The target was Chemosensory protein 1, from Endopterygota.

Target sequence: MKCLTIAALLFVAGLSIAEKYTDKYDNIDVDEILENRKLLVPYIKCVLDEGRCTPDGKELKAHIKDGMQTACAKCTDKQKVSARKIVKHIKQHEADYWEQMKAKYDPKDEFKEIYEGFLAGQN

Starting nanobody sequence: EVQLVESGGGLVQPGGSLTLSCAASGFTGPPPFMAWYRQAPGKKRELVAFIIEGGNKYYMDSVKGRFTISRDNAKNSVYLQMNSLRAEDTAVYYCAAKSSYQTSFSWGQGTLVTVSS

All structures and outcomes were computed rather than measured, with each change judged by how a structure prediction model rated the interface.

The first design made the replacements Glu53Thr and Lys98Arg in the binder. Glu53, in CDR2, had rested against target Ala18, while Lys98, in CDR3, had formed a salt bridge with target Asp66, hydrogen-bonded to Gln69 and touched Thr70. The design came out far behind the starting sequence in the prediction. It had no reliable placement on the target, so neither replacement could be singled out, and the starting sequence remained the parent sequence.

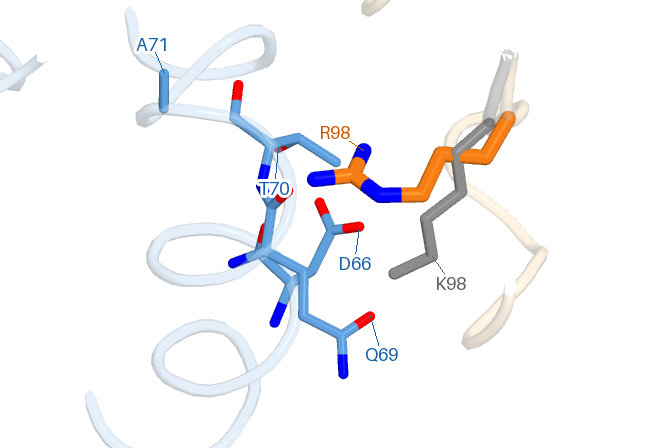
Lys98Arg overlaid on the parent pose, with the old side chain gray, the new one orange, and target Asp66, Gln69 and Thr70 blue. Dashes in these pictures mark polar contacts in a single prediction; some don't hold up in repeat predictions, and the text doesn't count them.

Phe33Ser was paired with Ser100Lys. Phe33, in CDR1, had covered target Thr70 and Ile114, and Ser100, in CDR3, had hydrogen-bonded to target Glu19 and Lys74. The prediction put this design far behind the parent sequence, with no dependable pose. Serine may have left a nonpolar patch uncovered, or the new lysine may have been repelled by target Lys74.

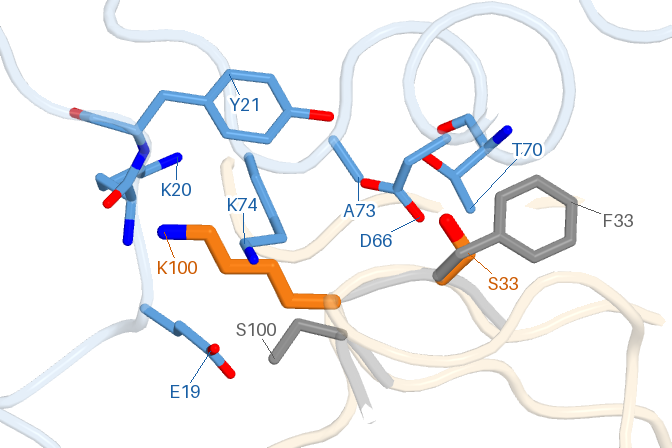
Phe33Ser and Ser100Lys overlaid on the parent pose, near target Glu19, Thr70 and Lys74.

Asn56Asp in CDR2 and Thr103Asp in CDR3 replaced residues that had only grazed target Lys80 and Gln69, respectively. This design came out ahead in the prediction and became the parent sequence. Asp56 formed a salt bridge with target Lys80, whereas Asp103 still hardly reached Gln69. The new charge pair was the likelier source of the gain, which came even though binder Pro32 lost contact with target Ala73 and binder Lys98 lost its hydrogen bond.

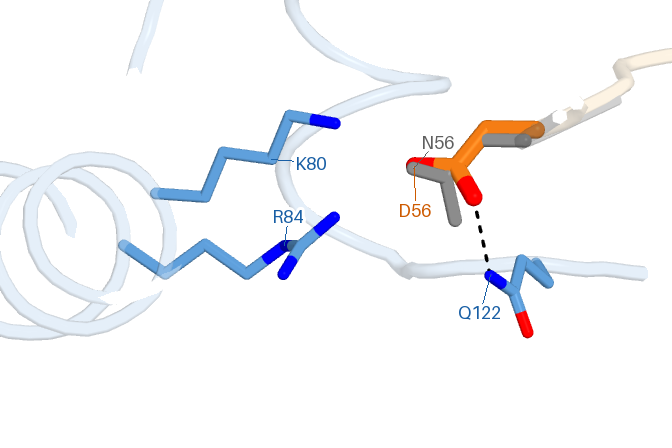
Asn56Asp beside target Lys80, Arg84 and Gln122.

Next came Phe50Leu and Ile52Asp, both in CDR2. Phe50 had lain against target Ala71 and Ile114, and Ile52 against target Ala73. The pair fell far behind in the prediction, and the model could not place the binder with confidence. Shrinking the aromatic side chain could have loosened the packing, and an alanine surface would offer a carboxylate little in return for shedding its water.

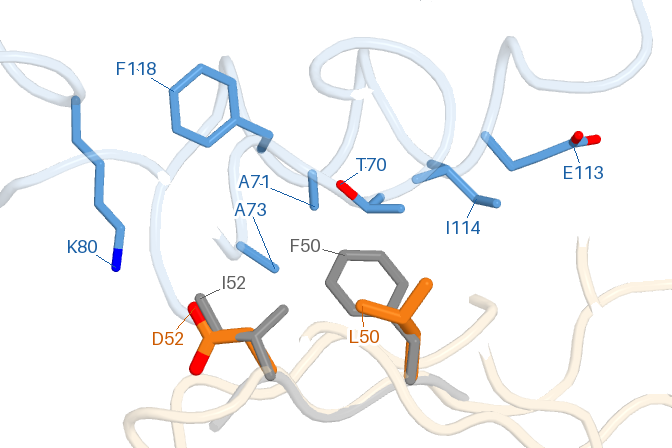
Ile52Asp and Phe50Leu overlaid on the parent pose, near target Ala71, Ala73 and Ile114.

Tyr58Leu changed a CDR2 residue lying over target Gly117, and Asp103Asn removed a charge at the fringe of target Gln69. The design came out about level with the parent sequence and was not kept. Leu58 preserved the glycine contact, Asn103 stayed peripheral, and binder Lys98 recovered its hydrogen bond to target Gln69. Neither the ring at 58 nor the charge at 103 appeared essential here.

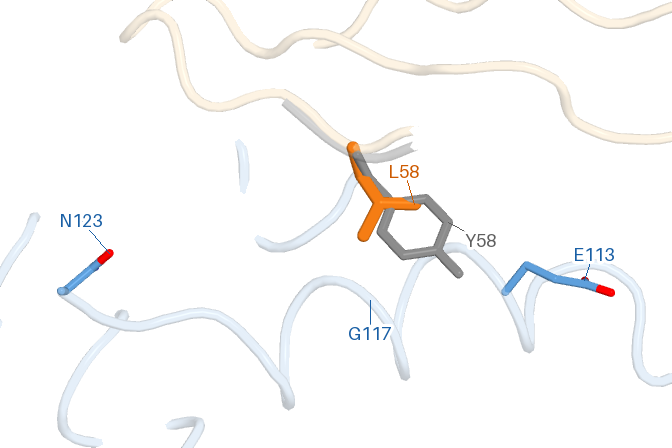
Tyr58Leu beside target Glu113, Gly117 and Asn123.

Phe33Leu and Tyr58Phe altered the side chain covering target Thr70 and Ile114 and the one over target Gly117. Together they came out ahead in the prediction, and both were carried forward. Each kept its partners. Binder Pro32 moved from target Lys74 to Thr70, binder Phe50 reached Gly117, and binder Lys98 traded its Asp66 salt bridge and Thr70 contact for the Gln69 hydrogen bond. Slightly smaller nonpolar side chains may have let the surfaces settle together, though their separate contributions were unresolved.

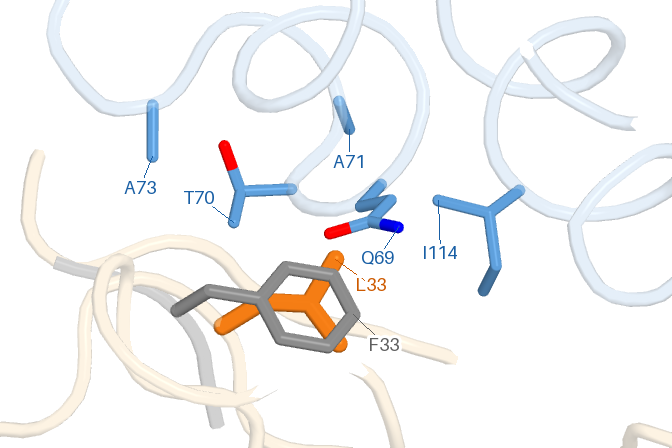
Phe33Leu among target Gln69, Thr70, Ala71 and Ile114.

Pro32Leu was then combined with Gly54Asp. Pro32, in CDR1, had touched target Thr70, while Gly54, in CDR2, had no consistent partner. The prediction was essentially unchanged, so the parent sequence stood. Leu32 reached target Thr70, Ala73 and Lys74, Asp54 formed salt bridges with target Lys20 and Lys80, and binder framework residue Leu47 gained a backbone hydrogen bond to target Glu113. Repulsion between Asp54 and nearby target Asp77 may have offset these additions.

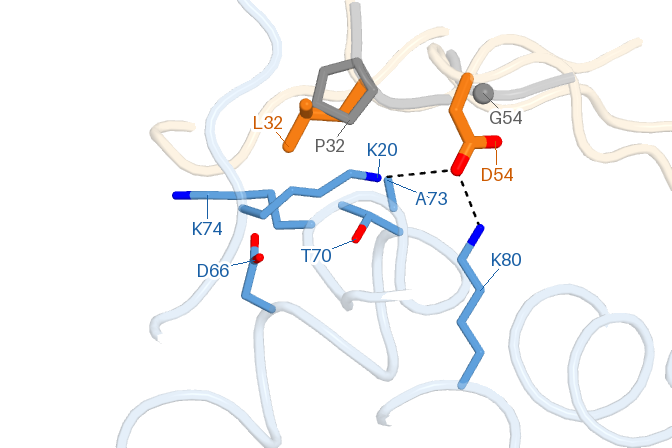
Pro32Leu and Gly54Asp with target Lys20, Thr70, Ala73, Lys74 and Lys80.

Pro32Leu and Gly54Asp were tried again, alongside Glu53Ile and Phe105Leu. Glu53 had by now only skimmed target Ala18, and Phe105, in CDR3, had leaned on target Phe111 and Ile114. This combination came out ahead in the prediction, and all four replacements entered the parent sequence. The contacts just seen for Leu32, Asp54 and Leu47 returned. Ile53 settled against target Ala18, while Leu105 kept Phe111 and made a backbone hydrogen bond to target Glu110. Since the first pair alone had been neutral, the gain probably depended on Ile53, Leu105 or both. Isoleucine plausibly suited the alanine methyl group better than glutamate had.

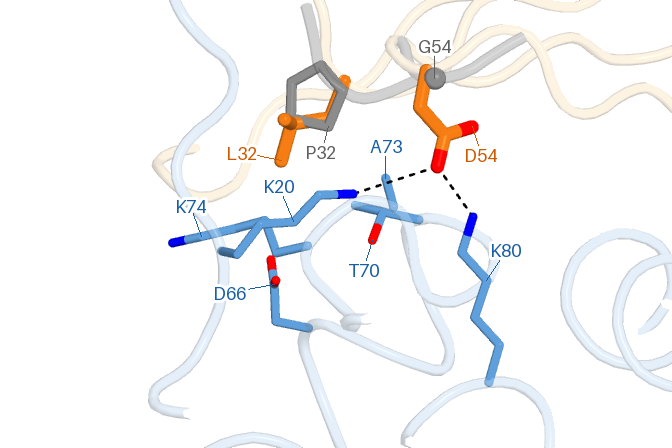
Pro32Leu and Gly54Asp near target Lys20, Asp66, Thr70, Lys74 and Lys80.

Lys57Ile changed a CDR2 residue with no lasting target contact, and Ser104Thr changed a CDR3 residue hydrogen-bonded to target Glu110. The result was roughly a tie in the prediction, and neither was retained. Ile57 also found no partner, and Thr104 kept the hydrogen bond, presumably because it too carried a hydroxyl.

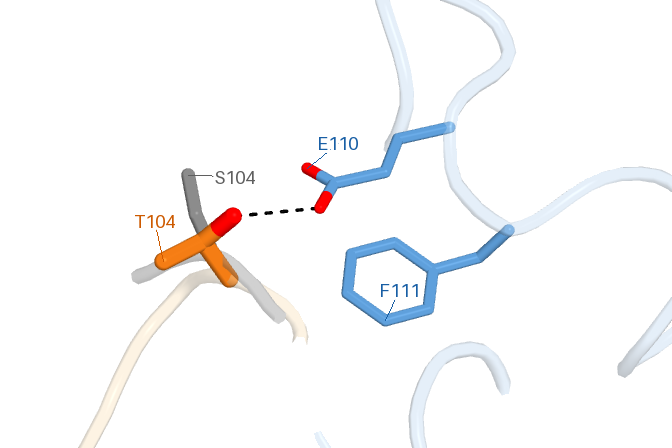
Ser104Thr beside target Glu110 and Phe111.

Another design carried Pro30Asp, Phe50Lys, Asp56Glu and Leu105Met. Pro30, in CDR1, had touched target Ser16, and Phe50 had spanned target Ala71, Ile114 and Gly117. Asp56 had paired with target Lys80 and hydrogen-bonded to Asn123, and Leu105 had met target Glu110 and Phe111. The design landed far behind in the prediction, without a trustworthy pose. Putting lysine's charge on the nonpolar patch under position 50 was a likely cause, although the other replacements could have contributed.

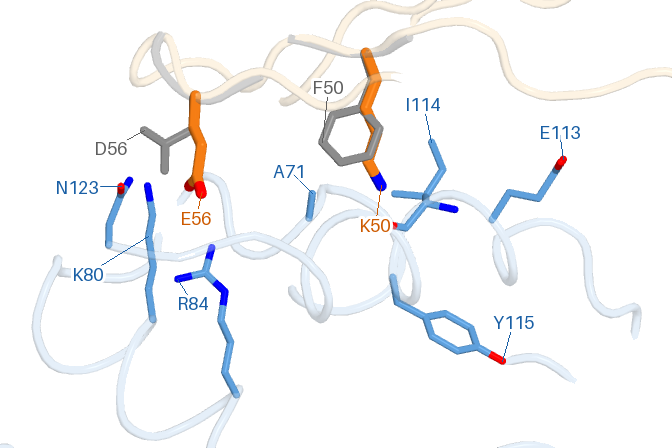
Phe50Lys and Asp56Glu overlaid on the parent pose, near target Ala71, Lys80, Ile114 and Asn123.

Phe50Tyr added a hydroxyl to the ring on that same patch, and Gln102Arg changed a CDR3 residue that had brushed target Gln69. The design came out neither ahead nor behind and was set aside. Tyr50 kept the ring's contacts and hydrogen-bonded to the backbone of target Phe118, while Arg102 remained marginal and binder Ser104 lost its bond to target Glu110. Preserving the aromatic ring seemed to matter more than adding a polar contact.

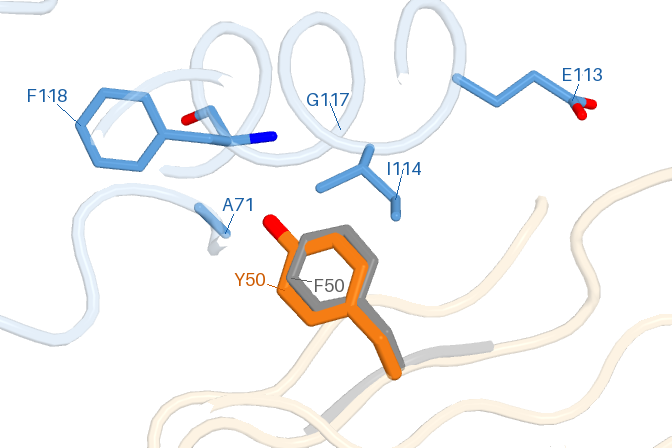
Phe50Tyr among target Ala71, Ile114, Gly117 and Phe118.

Ile52Tyr and Ser100Asn followed. Ile52 had sat against target Ala73, and Ser100 was by then hydrogen-bonded to target Asp66. In the prediction, this design came out far behind the parent sequence. Tyr52 touched target Ala71 and Ala73 and hydrogen-bonded to the Ala71 backbone, but Asn100 made only glancing contact with target Asp66 and Lys74. Binder Leu32 lost target Thr70, and binder Leu47 lost a contact with target Ile114. The bulky ring may have disturbed neighboring packing, or the missing bond at 100 may have mattered.

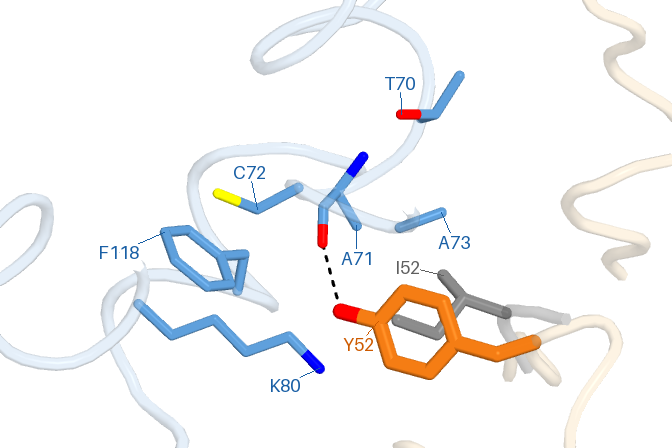
Ile52Tyr beside target Ala71, Cys72 and Ala73.

Ile52Thr, Asp54Gly, Gln102Arg and Leu105Gly were made together. On the target, Ile52 had contacted Ala73, Asp54 had bridged Lys20 and Lys80, Gln102 had grazed Gln69, and Leu105 had engaged Glu110 and Phe111. The prediction left this design far behind. Thr52 still met Ala73, but the other new residues had no stable partners, and the binder shifted. Its Tyr101 moved onto target Lys65 and Asp66, while its Ser100 and Ser104 lost their hydrogen bonds. The glycines probably removed anchors in separate loops and may have made those loops more flexible.

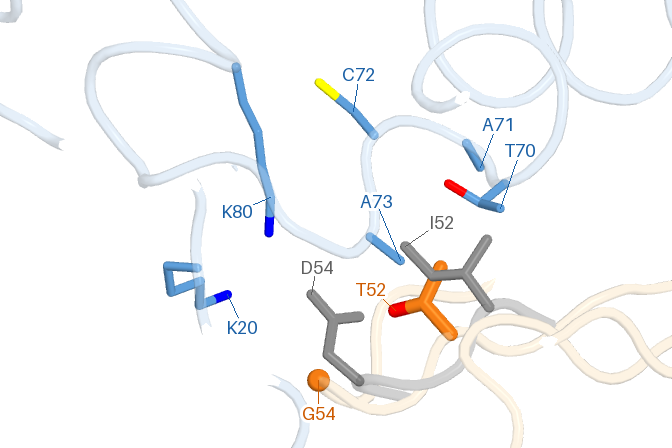
Ile52Thr and Asp54Gly with target Lys20, Ala73 and Lys80.

The next design combined Leu33Val, Asp103Thr, Ser104Thr and Leu105Phe. Leu33 had covered target Thr70 and Ile114, and Asp103 had acquired a salt bridge with target Lys65. Ser104 and Leu105 had both bonded to target Glu110, with Leu105 also touching Phe111. The design came out behind in the prediction. Val33 scarcely reached the target, Thr103 lost the salt bridge, and Thr104 kept its bond. Phe105 lay on target Phe111 and Ile114 without the backbone hydrogen bond. Valine was perhaps too short for position 33, though the polar losses in CDR3 could also have explained the decline.

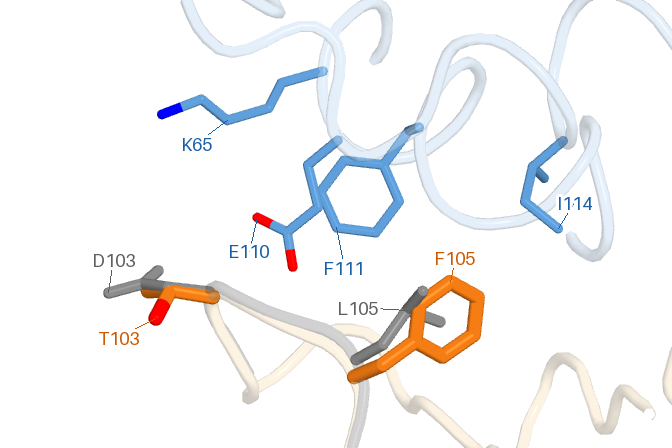
Leu105Phe and Asp103Thr with target Lys65, Glu110, Phe111 and Ile114.

Ile52Thr reappeared with the CDR3 replacements Ser99Ala, Ser100Glu and Tyr101Asp. Ile52 had touched target Ala73 and Ser100 had bonded to target Asp66, while Ser99 and Tyr101 had no regular partners. This design ran about even with the parent sequence and was not adopted. Thr52 held its contact, Ala99 and Asp101 stayed unengaged, and Glu100 formed a salt bridge with target Lys74, possibly compensating for hydrogen bonds lost at binder positions 100 and 104. Threonine thus seemed tolerable at 52, which pointed further toward the glycines as the cause of the earlier drop.

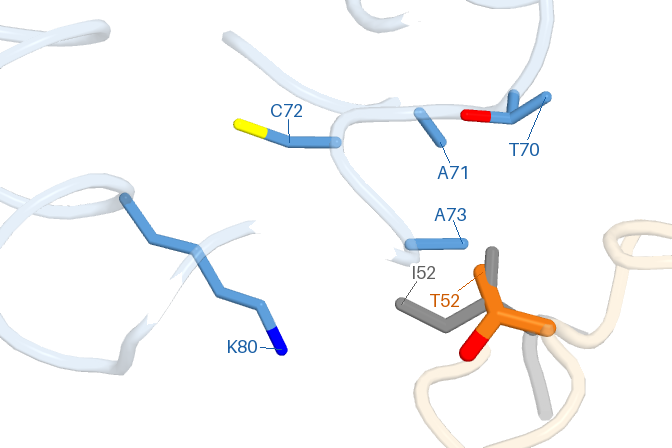
Ile52Thr beside target Thr70, Ala71 and Ala73.

Phe50Ser and Ile52Trp changed the residue spanning target Ala71, Ile114 and Gly117 and its neighbor on target Ala73. The design came out far behind in the prediction, and no convincing complex emerged. Serine probably left the nonpolar patch bare, and tryptophan may have crowded a site where only smaller side chains had been tolerated.

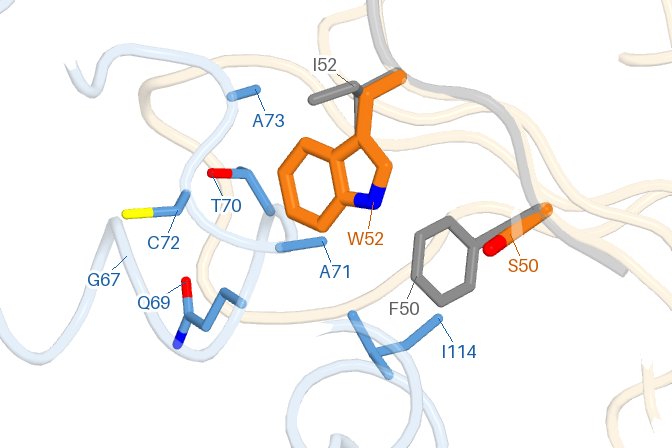
Ile52Trp and Phe50Ser overlaid on the parent pose, near target Ala71, Ala73 and Ile114.

The best design overall was the parent sequence carrying Pro32Leu, Phe33Leu, Glu53Ile, Gly54Asp, Asn56Asp, Tyr58Phe, Thr103Asp and Phe105Leu. It came out far ahead of the starting sequence in the prediction, with a confidently modelled interface.

Final sequence: EVQLVESGGGLVQPGGSLTLSCAASGFTGPPLLMAWYRQAPGKKRELVAFIIIDGDKFYMDSVKGRFTISRDNAKNSVYLQMNSLRAEDTAVYYCAAKSSYQDSLSWGQGTLVTVSS

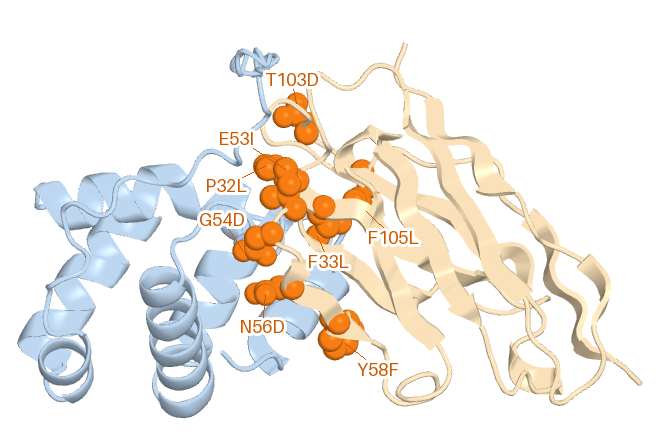
The whole final complex, with the target pale blue, the binder pale orange and side chains that differ from the start as orange spheres.

The predictions favored a nonpolar center over target Thr70, Ala71, Ala73, Ile114 and Gly117. On the binder, that meant phenylalanine or tyrosine at 50, leucine at 33 together with phenylalanine at 58, and a compact, uncharged residue such as isoleucine or threonine at 52. Binder Leu32, Ile53 and Leu105 extended the packing toward target Lys74, Ala18 and Phe111, although they were adopted as a group. Around this center, the favored design set acidic residues at 54, 56 and 103 against target Lys20, Lys80 and Lys65, and used binder Lys98, Ser100 and Ser104 for hydrogen bonds to target Gln69, Asp66 and Glu110.

The predictions disfavored designs that removed the ring at 50, put a charge or a large ring at 52, shortened 33 to valine or serine, or reduced both 54 and 105 to glycine. Those with lysine or asparagine at 100, or with Lys98Arg and Glu53Thr together, also fell far behind. Each of these warnings rested on combined replacements. Added contacts alone often brought no predicted gain, and the designs that came out ahead all kept the nonpolar center covered.